Antibody recognition of a strand surface on a DUF3850 domain

The surface covered by this antibody is a patch of beta strands and neighbouring loops on a DUF3850 domain-containing protein. The strands present aromatic rings and valine alongside a glutamine, a histidine and a glutamate, while one loop offers an aspartate and an arginine side by side. The binder is an Fv, made of a VH and a VL chain. All structures and binding outcomes described here come from computation, and none is measured.

Target sequence: MEHFLKIQPQYFEEVRNGNKSFEIRKNDRDFKVGDTLYLQEYNPLAQEYTGEVVKREITYITNYAQQENYIVMAIV

Starting antibody: VH: QVQLQESGAGLVKPSETLSLTCGVAGGSVSAHLWSWIRQPPGKGLEWIGEIMADVYDNYNPSLKSRVTISVDTSKSQFSLKLSSVTAADTAVYYCARVEYTDHDSHYFAYWGQGTLVTVSS VL: DIQMTQSPSILSASVGDRVTITCRASQSIKLYVAWYQQKPGKAPTLVIYDTNKLHSGVPSRFSGTESGTEFTLTISSLQPDDFATYYCQQHSNTVYTFGQGTKLEIK

Structure prediction before any mutation:
Amino acid sequence: MEHFLKIQPQYFEEVRNGNKSFEIRKNDRDFKVGDTLYLQEYNPLAQEYTGEVVKREITYITNYAQQENYIVMAIV
Amino acid sequence: QVQLQESGAGLVKPSETLSLTCGVAGGSVSAHLWSWIRQPPGKGLEWIGEIMADVYDNYNPSLKSRVTISVDTSKSQFSLKLSSVTAADTAVYYCARVEYTDHDSHYFAYWGQGTLVTVSS
Amino acid sequence: DIQMTQSPSILSASVGDRVTITCRASQSIKLYVAWYQQKPGKAPTLVIYDTNKLHSGVPSRFSGTESGTEFTLTISSLQPDDFATYYCQQHSNTVYTFGQGTKLEIK
């Protein structure tokens, strides 16, 4: 399954450079291990995409210690 | 606000390649997922395929063997090629931008005007 | 692939009527549906997205609902501008499918 997600520029850079290997999201999309994430850099103040995208795969999911309906996804 | 405009030949001979271009104004062509949709005269809508420049493409399985979609970021355009056409490929062709929500719901809020392509000898 | 079967194919109604158009999905999975209006010679225009959300500029007389595998577009008080063909659309397993359309005609 492929998912297209917005990510703010400061977080996009950390995912792209390898420092941030996870995403915390509301699980409205039924994310599963093995799904593909297309993380699209998006500036919310300008309300526009920058044009930069990074592709990642979900390798692990947990809701431990999260608010209701939130999950943590490990990504590579 | 993004605006889309289809262009290309309106008449194509059988067995040849249908080729269309969608010009994109008012937004970045590389930042979005772009789609081609067609409608045979008097009939319903059929999704052809979609592309995000250098990242992802996907095609209607019924057309996949004959379809190529590409992006030219320097010209702010994306294009459709459909090979080996027959009369069944006669349709109005639309380009559109894919919108999506946090539910992975995909839909089309921005459409070109459409262009009729007739496949005839 | 999920088939979307619209009903009715043709609907005759008068200005002021409440009308409903339905789409039924061929499988019992969670879907989010869009509805489009199309007038002759024009591109489709978005009415409803995400099953029940109005697109910007669409009059509040339009609404969308779901029950099980059925998705419904309702126009609460039909206006002259609303006579058109309506299509539902879903996206699942990377594929987009449209219903075959419902032509809403003046009675």
């Amino acid at each position: 399954m492929e998912h297209f997600l917005k990510i703010q520029p400061q977080y996009f850079e950390e995912v792209r450079n390898g420092n941030k290997s996870f995403e915390i999201r509301k699980n409205d999309r039924d994310f599963k291990v093995g799904d593909t994430l297309y993380l699209q850099e998006y500036n919310p103040l300008a309300q526009e995409y920058t044009g930069e995208v990074v592709k990642r795969e979900i390798t692990y999911i947990t809701n431990y210690a999260q608010q209701e309906n939130y999950i943590v996804m490990a990504i590579v | 606000q993004v605006q889309l405009q289809e262009s290309g030949a309106g008449l194509v001979k059988p067995s040849e390649t249908l080729s269309l271009t969608c010009g994109v104004a008012g937004g970045s062509v590389s930042a979005h997922l772009w789609s081609w949709i067609r409608q045979p005269p008097g009939k319903g809508l059929e999704w052809i395929g979609e592309i995000m420049a250098d990242v992802y493409d996907n095609y209607n399985p019924s057309l996949k063997s004959r379809v190529t979609i590409s992006v030219d970021t320097s010209k702010s355009q994306f294009s459709l090629k459909l090979s080996s056409v027959t009369a069944a490929d006669t349709a109005v062709y639309y380009c559109a931008r894919v919108e999506y929500t946090d539910h992975d719901s995909h839909y089309f809020a921005y459409w070109g005007q459409g262009t009729l392509v007739t496949v005839s000898s | 692939d999920i088939q979307m079967t619209q009903s009715p194919s043709i609907l005759s109604a008068s200005v002021g009527d409440r009308v409903t158009i339905t789409c039924r999905a061929s499988q019992s999975i969670k879907l989010y549906v869009a509805w489009y209006q199309q007038k002759p010679g024009k591109a489709p225009t978005l009415v409803i997205y995400d099953t029940n959300k109005l697109h910007s500029g669409v009059p509040s007389r339009f609404s969308g609902t779901e029950s099980g595998t059925e998705f419904t577009l309702t126009i609460s008080s039909l206006q002259p501008d609303d006579f058109a063909t309506y299509y539902c659309q879903q996206h699942s397993n990377t594929v987009y499918t449209f219903g075959q359309g419902t032509k809403l005609e003046i009675k």

Residues are numbered sequentially along each chain, without an antibody numbering scheme. Those marked VH or VL belong to the binder, and all others to the target.

In the starting model, VH Leu33, Met52, Tyr56, Tyr100 and His106 gather around the target's Phe4. The backbone of VH Ala31 and the side chain of VH Tyr100 hydrogen bond to Gln40, and VH Ala31 and VH His32 rest against Tyr49. From CDR-H3, VH Asp102 and VH Asp104 form salt bridges with Arg29. Each step alters the running best, initially this design, and is compared with it. Changes carry forward only when predicted binding improves.

The first step combines VH Tyr56Phe + VH Asp104Trp, and predicted binding is reduced. VH Tyr56 lies against Glu2, Phe4 and Tyr38, while VH Asp104 hydrogen bonds to His3 and pairs with Arg29. Phenylalanine keeps the ring but lacks the hydroxyl, and tryptophan replaces a small anion with a bulky neutral group. The variant cannot be placed reliably on the target, so the cost of losing these polar groups is only an inference.

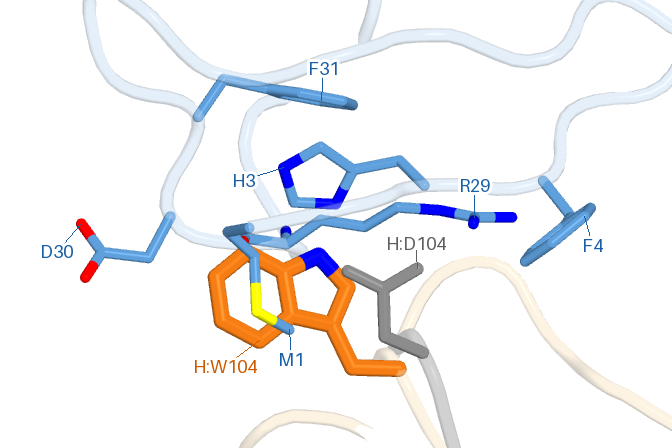
VH Asp104Trp is laid onto the earlier pose, with the old side chain gray, the new one orange, and target residues including His3, Phe4 and Arg29 blue. Here and below, any dashes link polar atoms that lie close in one sampled model; a bond that most other predictions lack is treated as absent in the text.

With VH Asp102Asn + VH His103Asn, the antibody is predicted to bind worse. In the running best, VH Asp102 holds Arg29 by a backbone hydrogen bond and a salt bridge, and VH His103 leans on Asp28. Asparagine removes the charge at the first position and the ring at the second. Either could loosen the hold on this target loop, but there is no dependable model of the new complex to decide between them.

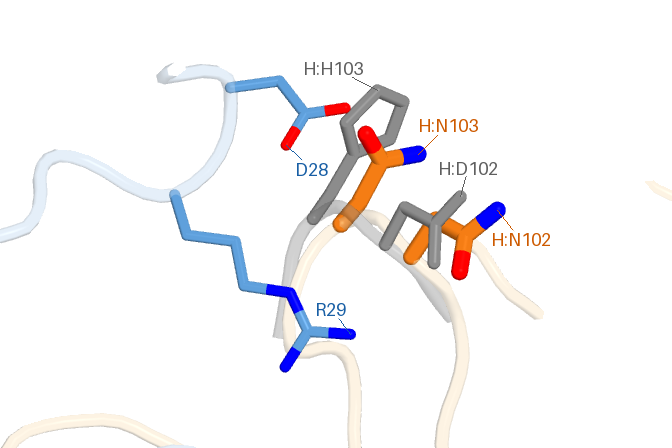
VH Asp102Asn + VH His103Asn are shown beside target Asp28 and Arg29.

VH Ala53Gln leaves predicted binding essentially unchanged. Although the position lies in CDR-H2, neither alanine nor glutamine makes lasting contact with the target, so the added amide apparently finds no partner there. Alanine stays.

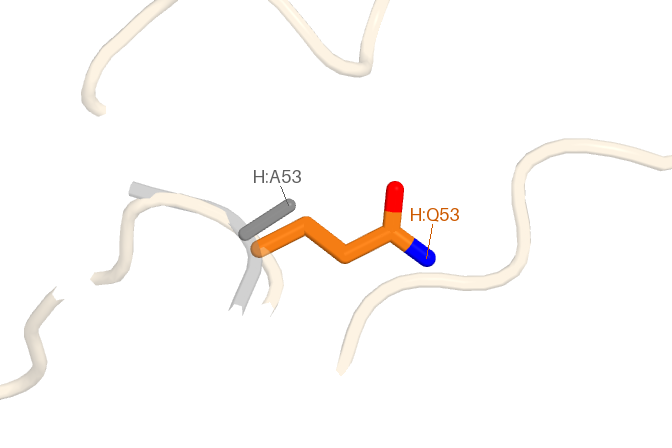
VH Ala53Gln is shown with no target residue near enough to draw.

The next step makes VH Met52Tyr + VH Tyr56Glu, and predicted affinity falls. VH Met52 normally fits against Phe4, Gln40 and Val53, where a rigid tyrosine may be hard to accommodate. Glutamate at VH position 56 takes a ring away from Phe4 and Tyr38 and could bring negative charge near Glu2. Both explanations are tentative, since the variant's binding geometry is uncertain.

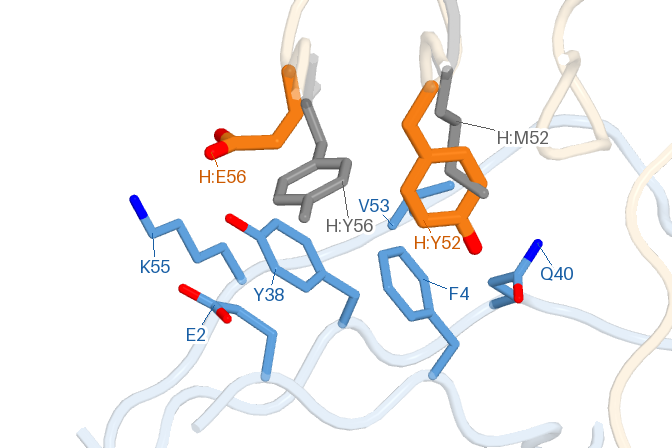
VH Met52Tyr + VH Tyr56Glu are laid onto the earlier pose, near target Glu2, Phe4, Tyr38, Gln40 and Val53.

For VH Asp102Glu + VL Ile29Gly, predicted binding is reduced. Glutamate preserves the charge that pairs with Arg29 but carries it one methylene farther out. VL Ile29, in CDR-L1, has no stable contact with the target, though glycine there could make its own loop less firm. No reliable arrangement emerges for this variant, and the two effects cannot be separated.

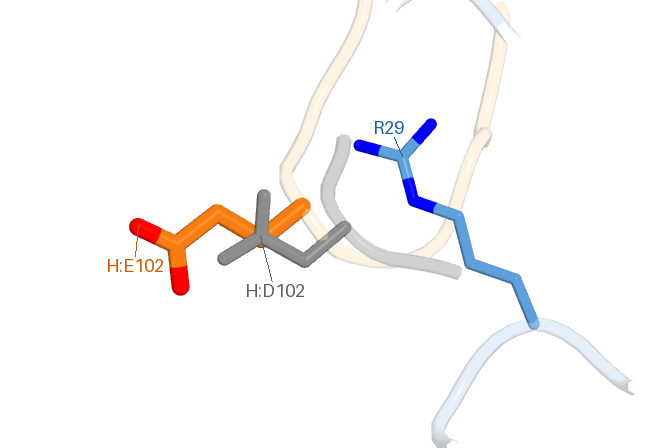
VH Asp102Glu is shown next to target Arg29.

The variant carrying VH Met52Phe + VH Asp104Tyr is predicted to bind worse. One ring replaces the flexible methionine beside Phe4, and another replaces the carboxylate serving His3 and Arg29. Crowding and the loss of a salt bridge are plausible causes, although the new contacts cannot be modelled with confidence. The starting design remains the running best.

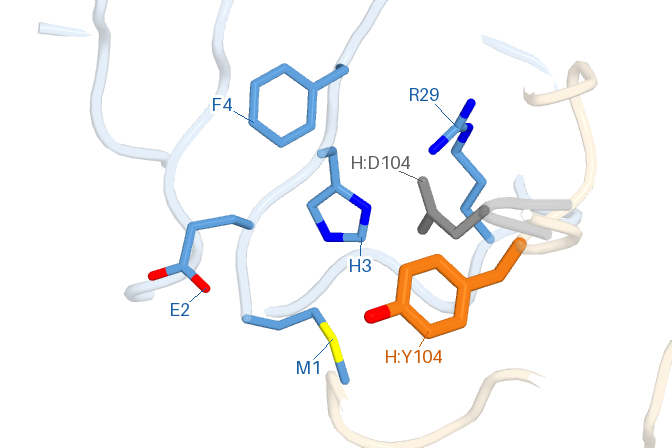
VH Asp104Tyr is shown with target Met1, Glu2, His3, Phe4 and Arg29.

With VH Ser30Arg + VL Thr94Ser, predicted affinity rises. At VH position 30, in CDR-H1, serine and arginine alike only graze Gly51. In CDR-L3, VL Thr94 scarcely reaches Glu2, whereas serine hydrogen bonds to it, perhaps because a hydroxyl without a neighbouring methyl group can orient more freely. Elsewhere, VH Asp104 gains contact with Met1, and VH Thr101 loses a backbone hydrogen bond to Arg29. The bond to Glu2 is an attractive explanation, but neither change is tested alone. Both enter the running best.

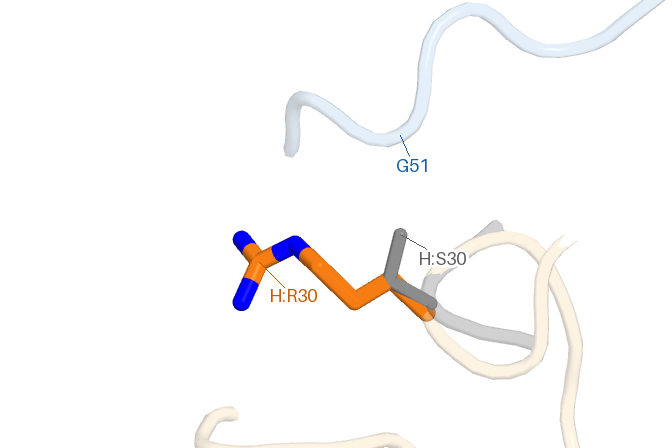
VH Ser30Arg is shown near target Gly51.

Next comes VH Tyr100Met + VL Ser94Met, for which predicted binding is reduced. Methionine at VH position 100 still touches Phe4 but lacks the tyrosine's hydrogen bond to Gln40. At VL position 94 it rests against Glu2 in place of bonding to it, and VH Asp104 also loses touch with Met1. Both changes leave a nonpolar side chain where a hydroxyl had a partner, suggesting that contact alone is a poor substitute here.

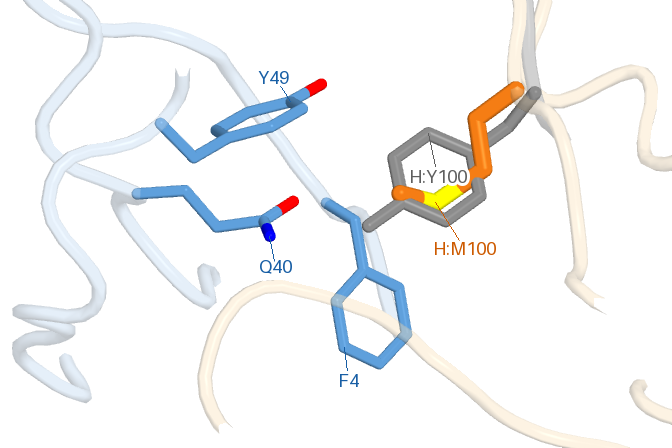
VH Tyr100Met is shown with target Phe4, Gln40 and Tyr49.

VH Met52Leu is made alone, and predicted binding is improved. In the running best, methionine contacts Phe4 and Gln40; leucine keeps both and also reaches Val53. VH Tyr100 gains a hydrogen bond to Tyr49 and VH Thr101 recovers its backbone bond to Arg29, while VH Asp104 parts from Met1. A compact, branched side chain probably fits this strand surface better than flexible methionine, a reading consistent with the poorer predictions for both pairs that put a ring here. Leucine is carried forward.

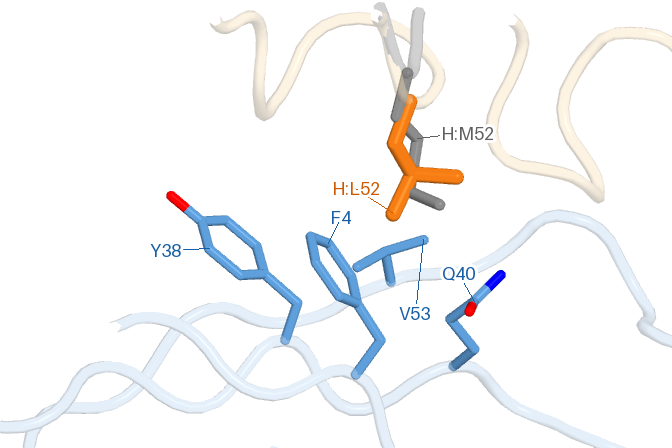
VH Met52Leu is shown among target Phe4, Tyr38, Gln40 and Val53.

With VH Asp102Asn + VH Asp104Ile, predicted affinity falls sharply. Asparagine retains the backbone hydrogen bond to Arg29, and isoleucine still lies against that arginine, but the salt bridges disappear, along with the hydrogen bond to His3. Farther away, VH Tyr56 loses a hydrogen bond to Glu2 and VH Tyr100 its bond to Tyr49. A new bond from VH Arg30 to the Gly51 backbone does not compensate, nor does relief of a like-charge approach between VH Glu50 and Glu2. The likely lesson is that Arg29 needs a negative partner in CDR-H3.

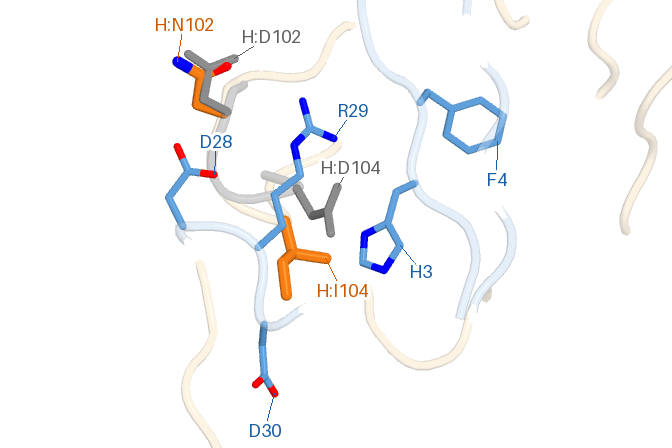
VH Asp102Asn + VH Asp104Ile are shown with target His3, Phe4, Asp28, Arg29 and Asp30.

VH Asn58Ser + VL Ser94Asn gives a variant predicted to bind much worse. VH Asn58, in CDR-H2, only brushes Glu2, and the shorter serine has no stable contact. Asparagine at VL position 94 touches Glu2 without reproducing the serine's hydrogen bond. The bonds from VH Tyr56 to Glu2 and from VH Asp104 to His3 also vanish, though VH Glu50 no longer sits close to Glu2. The polar network at the target's N-terminal strand seems to depend on precise side-chain geometry.

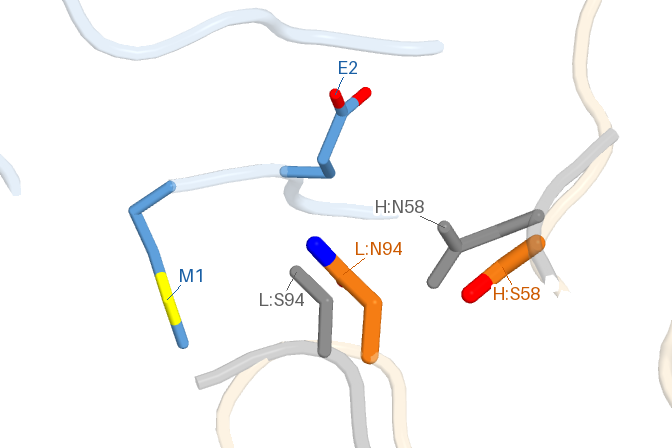
VH Asn58Ser + VL Ser94Asn are shown beside target Met1 and Glu2.

The step to VH Val55Ile + VH Thr101Gly improves predicted binding. VH Val55, in CDR-H2, contacts Tyr38 and Val53, and isoleucine extends this contact along the strand to Val54 and Lys55. Glycine gives up the threonine's backbone bond to Arg29, but nearby VH His103 now hydrogen bonds to the backbone of Asp28. VH Arg30 settles against Gly51, while VH Tyr100 loses its bond to Tyr49. Broader nonpolar contact and a more pliable CDR-H3 may both contribute, and the pair joins the running best.

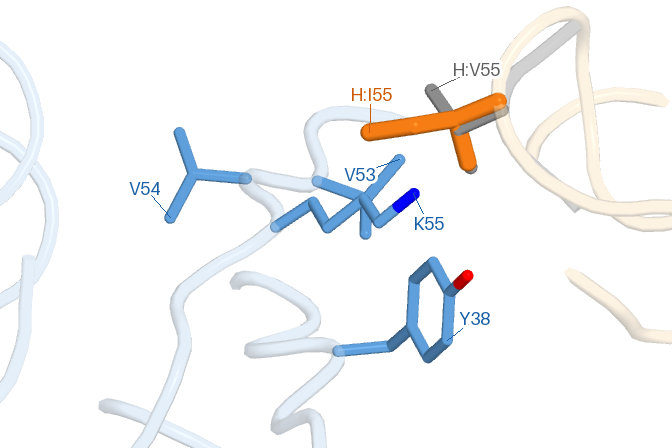
VH Val55Ile is shown with target Tyr38, Val53, Val54 and Lys55.

After VH His32Ser + VH His103Phe, predicted affinity falls. Serine in CDR-H1 no longer reaches Tyr49, and neighbouring VH Ala31 loses its backbone hydrogen bond to Gln40. Phenylalanine lies against Asp28 but has no ring nitrogen with which to bond to its backbone. Each change removes an interaction, so either may account for the decline.

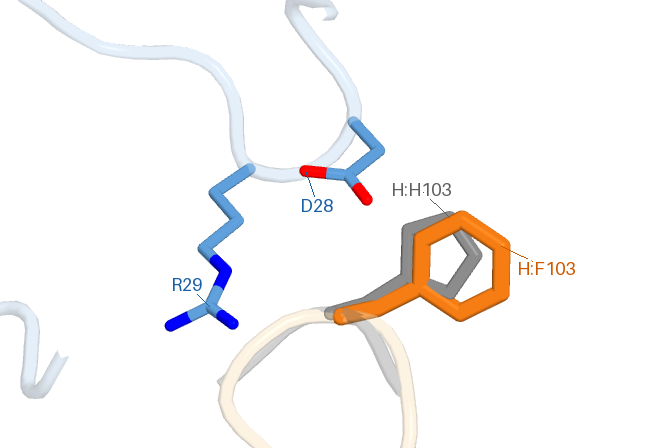
VH His103Phe is shown beside target Asp28 and Arg29.

VH His103Thr on its own is predicted to bind worse. Histidine hydrogen bonds to the Asp28 backbone, whereas threonine only skims Asp28 and Arg29. The loss comes even though VH Glu50 is no longer close to the like charge of Glu2. This single change supports a role for the histidine itself, which probably supplies both the reach and the polar group that this loop needs.

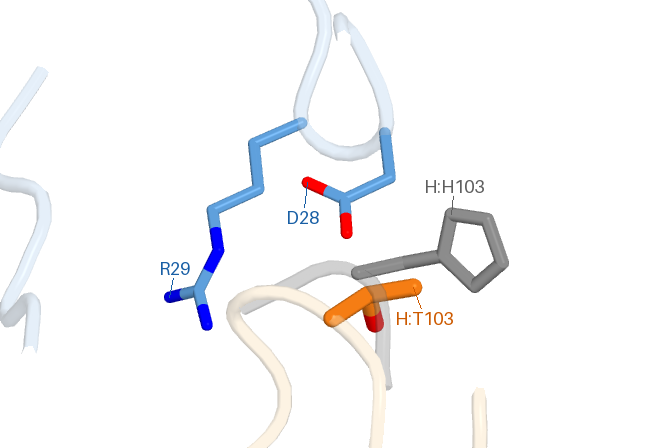
VH His103Thr is shown with target Asp28 and Arg29.

With VH Tyr56Leu + VH Asp104Gly, predicted binding is reduced. Leucine maintains contact with Phe4 and Tyr38 but loses Glu2, hydrogen bond included. Glycine gives up Met1, His3 and the salt bridge, leaving only a faint contact with Arg29. VH Asn58 picks up a hydrogen bond to Glu2, apparently too little to offset these losses.

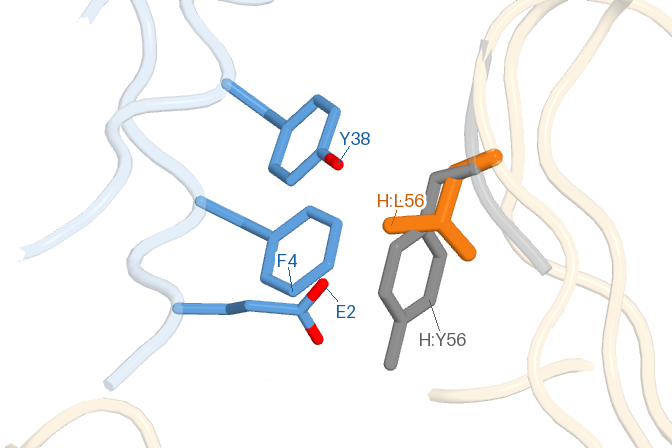
VH Tyr56Leu is shown against target Glu2, Phe4 and Tyr38.

The best design of the series carries VH Ser30Arg + VH Met52Leu + VH Val55Ile + VH Thr101Gly + VL Thr94Ser. It is predicted to bind far better than the start, and its interface is modelled with confidence.

Final antibody: VH: QVQLQESGAGLVKPSETLSLTCGVAGGSVRAHLWSWIRQPPGKGLEWIGEILADIYDNYNPSLKSRVTISVDTSKSQFSLKLSSVTAADTAVYYCARVEYGDHDSHYFAYWGQGTLVTVSS VL: DIQMTQSPSILSASVGDRVTITCRASQSIKLYVAWYQQKPGKAPTLVIYDTNKLHSGVPSRFSGTESGTEFTLTISSLQPDDFATYYCQQHSNSVYTFGQGTKLEIK

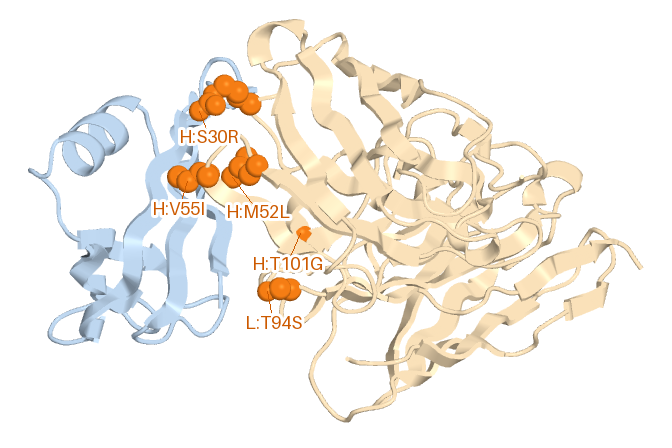
The whole final complex is shown with the target pale blue, the binder pale orange and the side chains that differ from the start as orange spheres.

The predictions favor a binder that covers the target's strands with well-fitted nonpolar groups. VH Leu33, Leu52, Tyr56, Tyr100 and His106 surround the target's Phe4, and VH Ile55 spans Tyr38 and the stretch from Val53 to Lys55. Leucine at VH position 52 has direct support from a single change. VH Ile55, VH Gly101, VH Arg30 and VL Ser94 are supported only as members of pairs.

Around this centre, the predictions favor specific polar partners: hydroxyls at VH position 56 and VL position 94 for Glu2, tyrosine at VH position 100 for Gln40, histidine at VH position 103 for the Asp28 backbone, and aspartate at VH position 104 for His3 and Arg29. They also favor keeping VH Ala31 and VH His32 against Tyr49. The case for VH Asp102 is less certain, since every pair that replaces it fares worse, yet it is not among the final model's contacts. The changes to avoid, judged mostly from pairs, are neutralizing the acidic residues of CDR-H3, placing rings at VH positions 52 or 104, and exchanging a hydrogen-bonding side chain for one that merely touches its partner.